Engineer: How does an antibody grip a site where acidic side chains, polar amides and exposed backbone mingle with small nonpolar patches? The target is a bacterial nucleotide pyrophosphohydrolase.

Target sequence: MKVSEYQNLAARTINPELTNNELEKHALFGMVGEIGEIHSIYQKTYQGHRINPEHLKKELGDLLWFISEFCTASEWTMEEIMQMNIDKLKSRYPEGFDTDNSLHRSEEDI

Starting antibody Fv: VH: QVQLKESGPGLVAPSQSLSITCTVSGFLFEYSRINWVRQPPGKGLEWLGMINFADYTVYNSALKSRLSISKDNSKSQVFLKMNSLHTDDTARYYCARNYRDRIDYWGQGTTLTVSS VL: DIQMTQSPASLSASVGETVTITCRASGNIDDNVAWYQQKQGKSPQLLVYYASNLEDGVPSRFSGSGSGTQYSLKINSLQPEDFGSYYCQHNEGNRLTFGGGTKLEIK

In silico complex, binder last:
Amino acid sequence: MKVSEYQNLAARTINPELTNNELEKHALFGMVGEIGEIHSIYQKTYQGHRINPEHLKKELGDLLWFISEFCTASEWTMEEIMQMNIDKLKSRYPEGFDTDNSLHRSEEDI
Amino acid sequence: QVQLKESGPGLVAPSQSLSITCTVSGFLFEYSRINWVRQPPGKGLEWLGMINFADYTVYNSALKSRLSISKDNSKSQVFLKMNSLHTDDTARYYCARNYRDRIDYWGQGTTLTVSS
Amino acid sequence: DIQMTQSPASLSASVGETVTITCRASGNIDDNVAWYQQKQGKSPQLLVYYASNLEDGVPSRFSGSGSGTQYSLKINSLQPEDFGSYYCQHNEGNRLTFGGGTKLEIK
């Protein structure tokens, strides 16, 4: 599945009656909630529970859905957001990760 | 460059239907909100309706029974249909991009005259 | 639905004067108001959004203000290109409502 196909399919489940501002807030609240769910999976290992990989994948999927909702509400493609992040990483780590580049960010990263 | 352009029939007889096409370019159309707004000669702006990314439509309550808005993402086009025209529907018709809580780009508008 | 009552309906002023156009909402709209300029024969253009934010490229002689139910557009030191019609607009969810407009004419 391509990222653009995912974003289009995810948009079908967005509440269409909400305004752009409401959708952005809904997405931000949802992201915090899904991070909380993922954190709870990890936290329960201190109580003797095992991590269920299928449950973790599901919660990561829900997090992606809220990121997709935010992008749709802002009239951005997820692809352009991903590309901007890759461009930033290439500036910071042109040869891949190394300690010197991680300590000495380029001025373009700001 | 953001552009919106309306095209329509110009002149229509009463009781017939209006169909206007808005062709857009220069922005991410499929996720956008597009409004239709009209302006009778010498009068103010009247909002007609909106369509969003999900083909969800909202219409002016007074005109709702006569209005239909749809779109075709593959052609970057929005369509306004209005049935049962009367002379009061004579106006300039605009399509306009909604961004958040405002309209940031307007088409040039197309004039409809309803004449008996 | 929120109604927007705009005043005055028409206004005559000279170049260099300062004018104020007002818009009253039938209920609290929490600064969700935009202002548009329409020169004769042209499409409307956005001036101000969210009550007081100036759209990029709009001259600083335009300013928006207000809160609650009362909002204003102020034009300092009128220029010849400022004559035309002005509209306030509220966004109530997915519905837009325009004020009745103010025609600003040269005196």

Analyst: It has to balance charge, hydrogen bonding and shape. Every structure and outcome here is computed, with nothing measured in a laboratory. Numbering runs sequentially along each chain.

Engineer: Heavy-chain R100, in CDR-H3, forms a salt bridge with target E24. How would you characterise R100K?

Analyst: Improved predicted binding, so it becomes the parent sequence. Lysine keeps the same bridge, and the contacts don't explain its advantage.

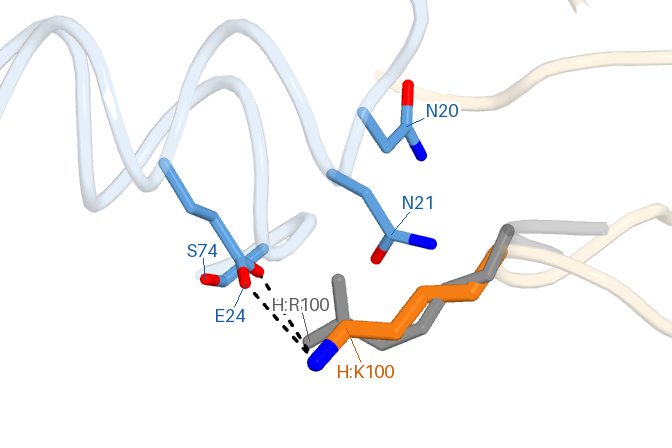
Heavy-chain R100K near target N20, N21, E24 and S74, with the old side chain gray, the new orange and target residues blue. Here and below, any dashes link polar atoms that lie close in one sampled model; the description keeps to bonds found in a majority of the models.

Engineer: Next is heavy-chain A54K+R97K+K100Y. A54, in CDR-H2, grazes target P16, R97 grazes target E75, and K100 bridges target E24. Does binding go down?

Analyst: No, predicted binding rises, and all three carry forward. K54 hydrogen-bonds to the backbone of target A11, R12 and I14, K97 bridges target E75, and Y100 hydrogen-bonds to target N20, E24 and S74. Any could contribute.

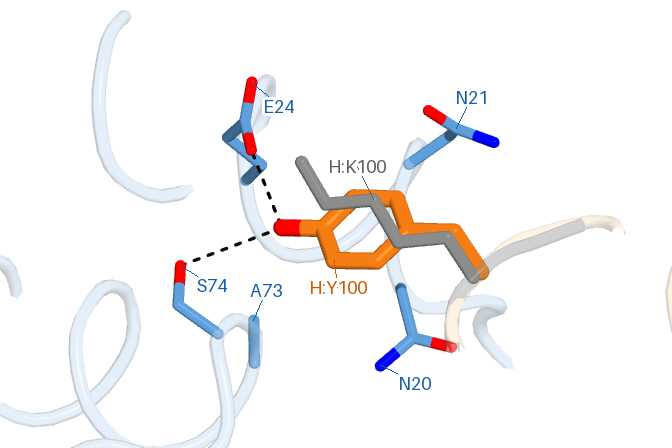
Heavy-chain K100Y near target N20, N21, E24 and S74.

Engineer: Does heavy-chain K54A+Y100K with light-chain D31G do anything? K54 and Y100 hold those new bonds; D31 has no steady contact.

Analyst: Yes, it weakens predicted binding. Alanine cannot reach the target backbone, and K100 keeps only the bridge to target E24, which probably explains the decline.

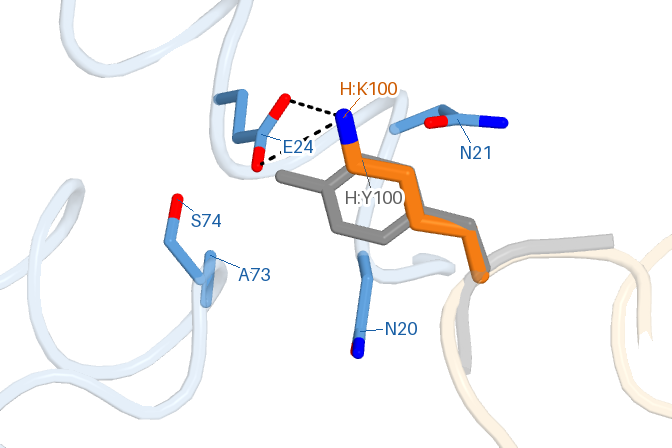
Heavy-chain Y100K near target N20, E24 and S74.

Engineer: Stronger or weaker for heavy-chain L28D+S32P with light-chain Y50F? In CDR-H1, L28 rests against target W76 and T77, and S32 hydrogen-bonds to target E75. Y50 brushes target N21.

Analyst: Much weaker in the prediction, with no reliable docking. Aspartate near an acidic residue or proline distorting the loop could be responsible.

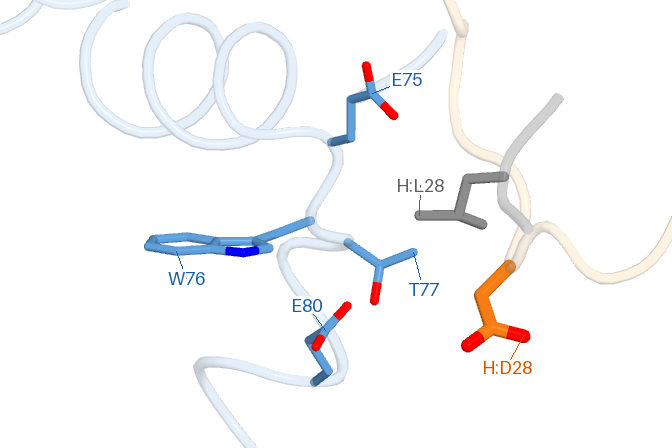
Heavy-chain L28D, overlaid on the parent's pose, near target E75, W76 and T77.

Engineer: Estimate heavy-chain Y100K alone. The tyrosine lies against target N20 and N21, with hydrogen bonds that include target E24 and S74.

Analyst: It likely impairs binding. Lysine bridges target E24 but loses the other contacts, and heavy-chain Y99 releases the target S74 backbone. In this parent sequence, broader contact seems to outweigh charge.

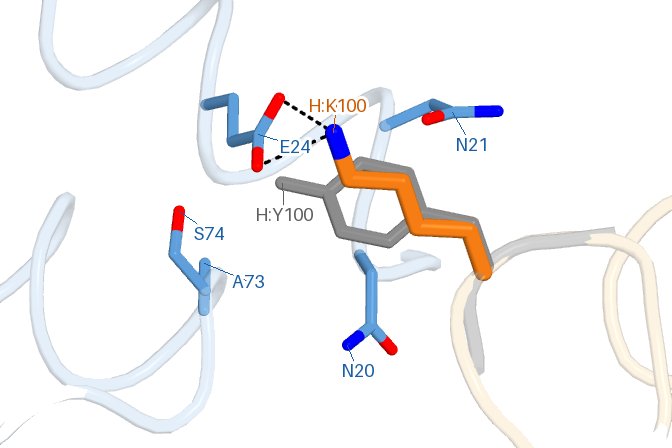
Heavy-chain Y100K near target N21, E24 and S74.

Engineer: Characterise heavy-chain Y31S+K97H with light-chain N94K. Y31 covers target Q7, T72 and E75 and hydrogen-bonds to target N8. K97 bridges target E75; N94 bonds to the target E17 backbone.

Analyst: Severely impaired predicted binding, with no trustworthy placement. Losing the ring or the charge pair could matter, but nothing separates the three mutations.

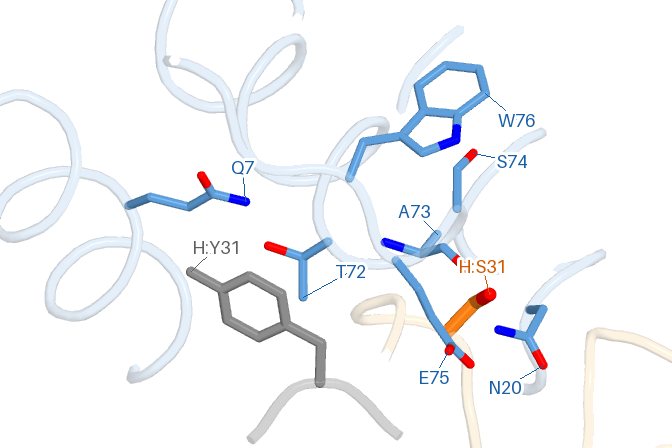
Heavy-chain Y31S, overlaid on the parent's pose, near target Q7, T72 and E75.

Engineer: Does binding fall with heavy-chain S32K+Y100F? S32 hydrogen-bonds to target E75, and Y100's side chain to target E24 and S74.

Analyst: Yes, predicted binding falls steeply, leaving the docking uncertain. Phenylalanine lacks the hydroxyl, and lysine may be too long for position 32.

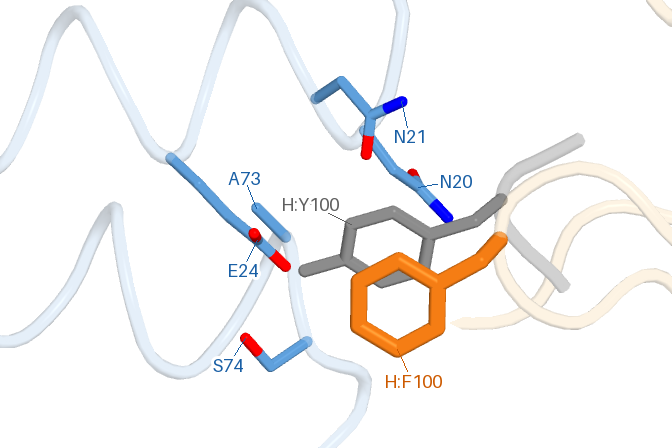
Heavy-chain Y100F near target N20, E24 and S74.

Engineer: Does heavy-chain Y31V+K54Q with light-chain Y50T+G93S change anything? Y31 covers target Q7, T72 and E75, and K54 holds the target backbone. Y50 and G93 skim target N21 and T19, respectively.

Analyst: Yes, it weakens modelled binding. Glutamine preserves the backbone bonds, but V31 loses target Q7 and N8, and T50 loses contact. The smaller side chains may cover too little.

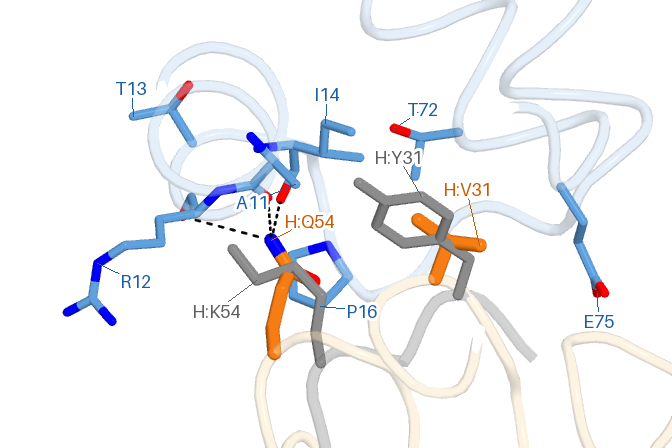
Heavy-chain K54Q+Y31V near target A11, R12, I14, T72 and E75.

Engineer: Stronger or weaker for heavy-chain S32R with light-chain N94T? The originals hydrogen-bond to target E75 and the target E17 backbone, respectively.

Analyst: Far weaker as predicted, without a dependable pose. Arginine might crowd the site despite its complementary charge, or threonine might miss the backbone bond.

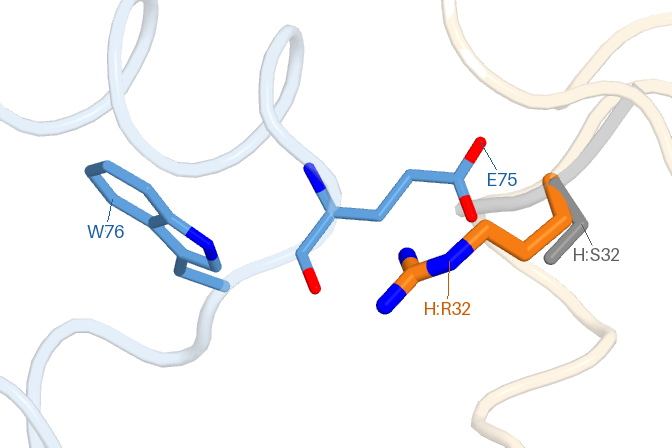
Heavy-chain S32R, overlaid on the parent's pose, near target E75 and W76.

Engineer: Estimate heavy-chain R33F+Y100K. R33 touches target T19 and hydrogen-bonds to target N20 and the L18 backbone. Y100 spans target N20, N21, E24 and S74.

Analyst: It likely improves binding, giving a new parent sequence. F33 lies against target T19 and N20. K100 now covers that whole span while bridging target E24, and light-chain Y50 hydrogen-bonds to target N21. Since Y100K alone loses ground, F33 appears to make the difference, perhaps by letting lysine settle closer.

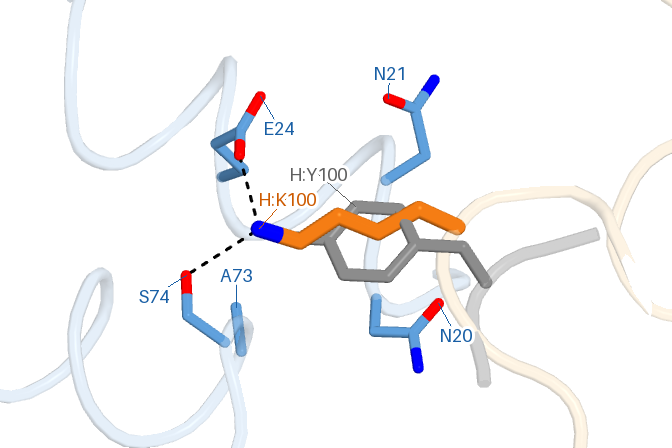
Heavy-chain Y100K near target N20, N21, E24 and S74.

Engineer: Characterise heavy-chain L28D+Y31F+Y56T. L28 contacts target E75, W76 and T77; Y31 hydrogen-bonds to target Q7 and N8; Y56 rests on target P16 and E17.

Analyst: Greatly impaired predicted binding. D28 and T56 make only glancing contact, and F31 loses the hydrogen bonds. Reduced packing and an acid near target E75 are plausible causes.

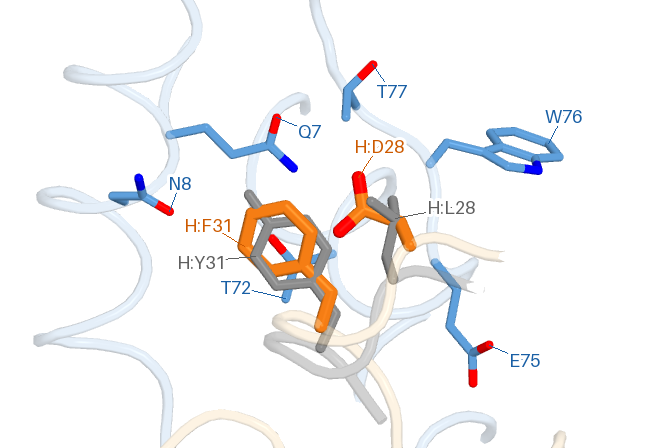
Heavy-chain Y31F+L28D near target Q7, N8, E75 and W76.

Engineer: Does heavy-chain S32I+N98V+I103V with light-chain N91H lower binding? S32 now just brushes target E75, N98's backbone bonds to target N20, I103 has no steady contact, and N91 grazes target T19.

Analyst: No, predicted binding rises, and all four join the parent sequence. I32 packs against target E75 and H91 against target T19, while V98 keeps the backbone bond. Snugger packing probably helps, although heavy-chain D104 now sits near the like-charged target E75.

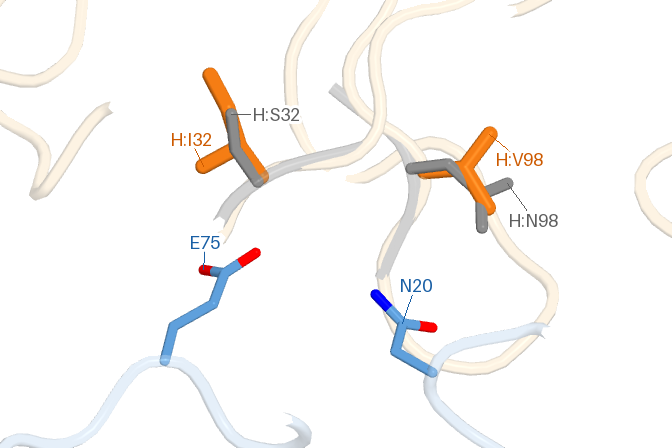
Heavy-chain N98V+S32I near target N20 and E75.

Engineer: Does heavy-chain K54A+K97R have any effect? K54 bonds to the backbone of target A11, R12 and I14; K97 bridges target E75.

Analyst: Yes, it weakens computed binding. Arginine keeps the bridge, so alanine's lost bonds are the likelier cause. Lysine's amine suits the free carbonyls typical of a helix end.

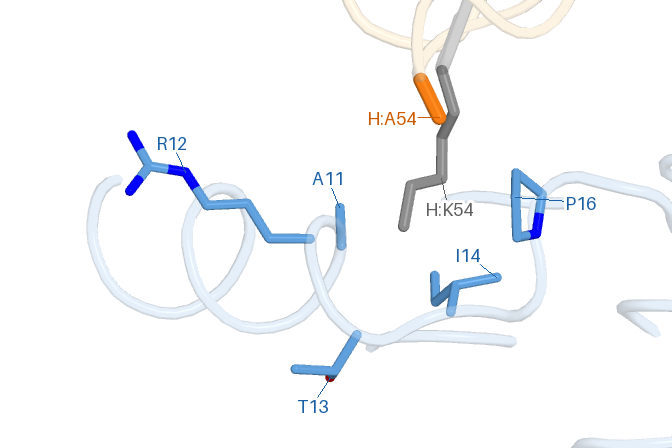
Heavy-chain K54A near target A11, R12, I14 and P16.

Engineer: Stronger or weaker for heavy-chain K54A+V98E with light-chain H91F+G93N? K54 holds that backbone, V98 bonds to target N20, H91 presses on target T19, and G93 skims it.

Analyst: Predicted to be much weaker. F91 keeps its packing, but N93 loses contact, A54 loses the backbone bonds, and E98 leaves target N20 and nears target E75. Repulsion may compound the losses.

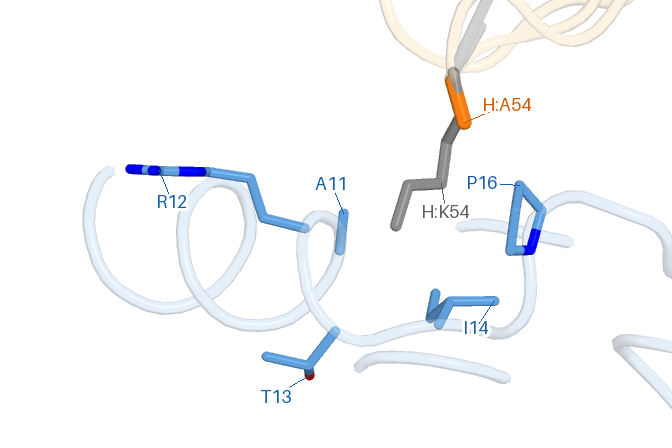
Heavy-chain K54A near target A11, R12 and I14.

Engineer: Estimate heavy-chain I32V+D101R. I32 sits against target E75, and D101 hydrogen-bonds to target N21.

Analyst: It likely impairs binding. Valine scarcely reaches target E75, while arginine loses the hydrogen bond and approaches the positive target K25. Either could hurt.

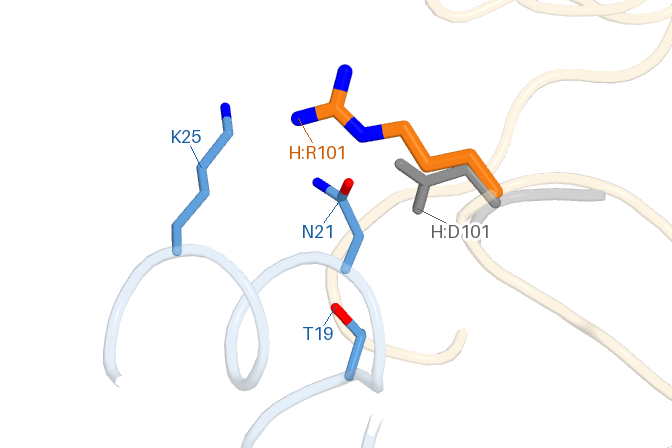
Heavy-chain D101R near target T19, N21 and K25.

Engineer: Characterise heavy-chain K54L+Y99H+K100Q. K54 and Y99 bond to target backbone, the latter at S74, and K100 bridges target E24.

Analyst: Impaired predicted binding. L54 packs without hydrogen bonding, H99 shifts to the target A73 backbone, and Q100 trades the bridge for neutral hydrogen bonds. Removing both amines probably costs more than these contacts return.

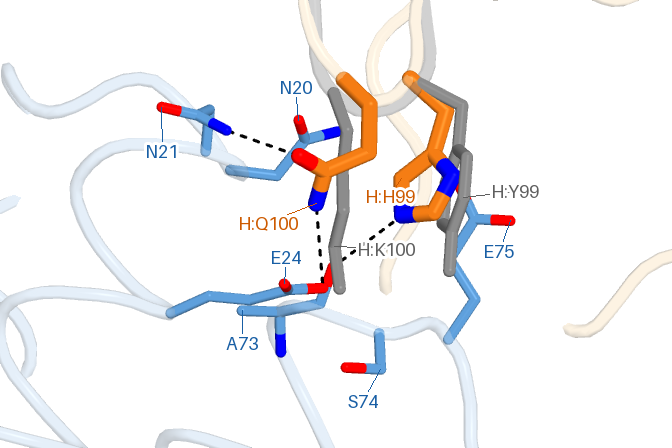
Heavy-chain K100Q+Y99H near target E24, A73 and S74.

Engineer: Does binding drop with heavy-chain Y31F+N52S+D101N and light-chain Y50L? Y31 hydrogen-bonds to target Q7, N52 to the target P16 backbone, and both D101 and Y50 to target N21.

Analyst: Yes, predicted binding drops. F31 and N101 still pack, but all those hydrogen bonds disappear, suggesting that the polar groups matter collectively.

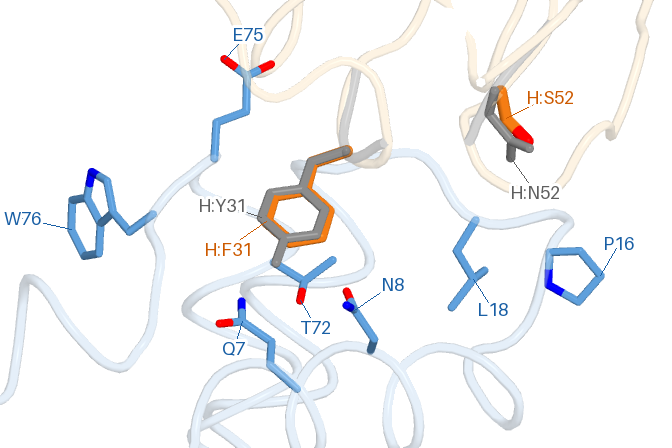
Heavy-chain Y31F+N52S near target Q7, P16 and T72.

Engineer: Which design comes out best?

Analyst: The one with heavy-chain S32I+R33F+A54K+R97K+N98V+R100K+I103V and light-chain N91H. Its predicted binding is far better than the start's, with a confidently modelled interface.

Final sequence: VH: QVQLKESGPGLVAPSQSLSITCTVSGFLFEYIFINWVRQPPGKGLEWLGMINFKDYTVYNSALKSRLSISKDNSKSQVFLKMNSLHTDDTARYYCAKVYKDRVDYWGQGTTLTVSS VL: DIQMTQSPASLSASVGETVTITCRASGNIDDNVAWYQQKQGKSPQLLVYYASNLEDGVPSRFSGSGSGTQYSLKINSLQPEDFGSYYCQHHEGNRLTFGGGTKLEIK

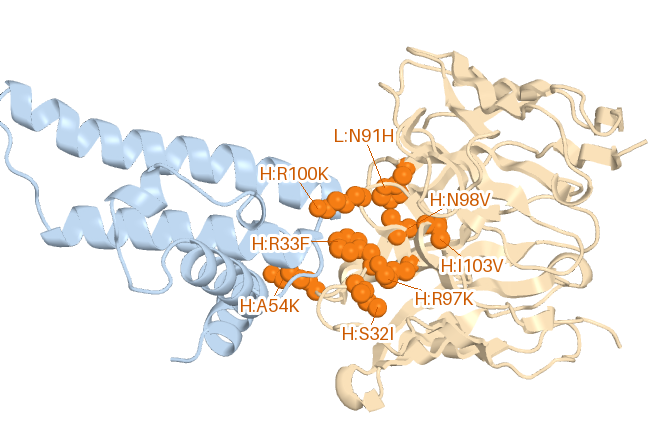
The final complex, target pale blue and binder pale orange, with side chains that differ from the start as orange spheres.

Engineer: What does this target want from a binder?

Analyst: The predictions favor heavy-chain lysines at 54 for the backbone of target A11, R12 and I14, at 97 for target E75, and at 100 for target E24, the last when paired with heavy-chain F33.

They favor close packing: heavy-chain I32 on target E75, F33 on target T19 and N20, F53 on target I14, L23 and T72, Y56 on target P16, and light-chain H91 on target T19. Hydrogen bonds from heavy-chain Y31, N52, Y99 and D101 and light-chain Y50 and N94 complete the interface.

They disfavor acids at heavy-chain 28 or 98, long cations or proline at 32, arginine at 101, alanine at 54, and stripping Y31's hydroxyl. Most of this evidence comes from combined mutations, so each individual preference remains an inference.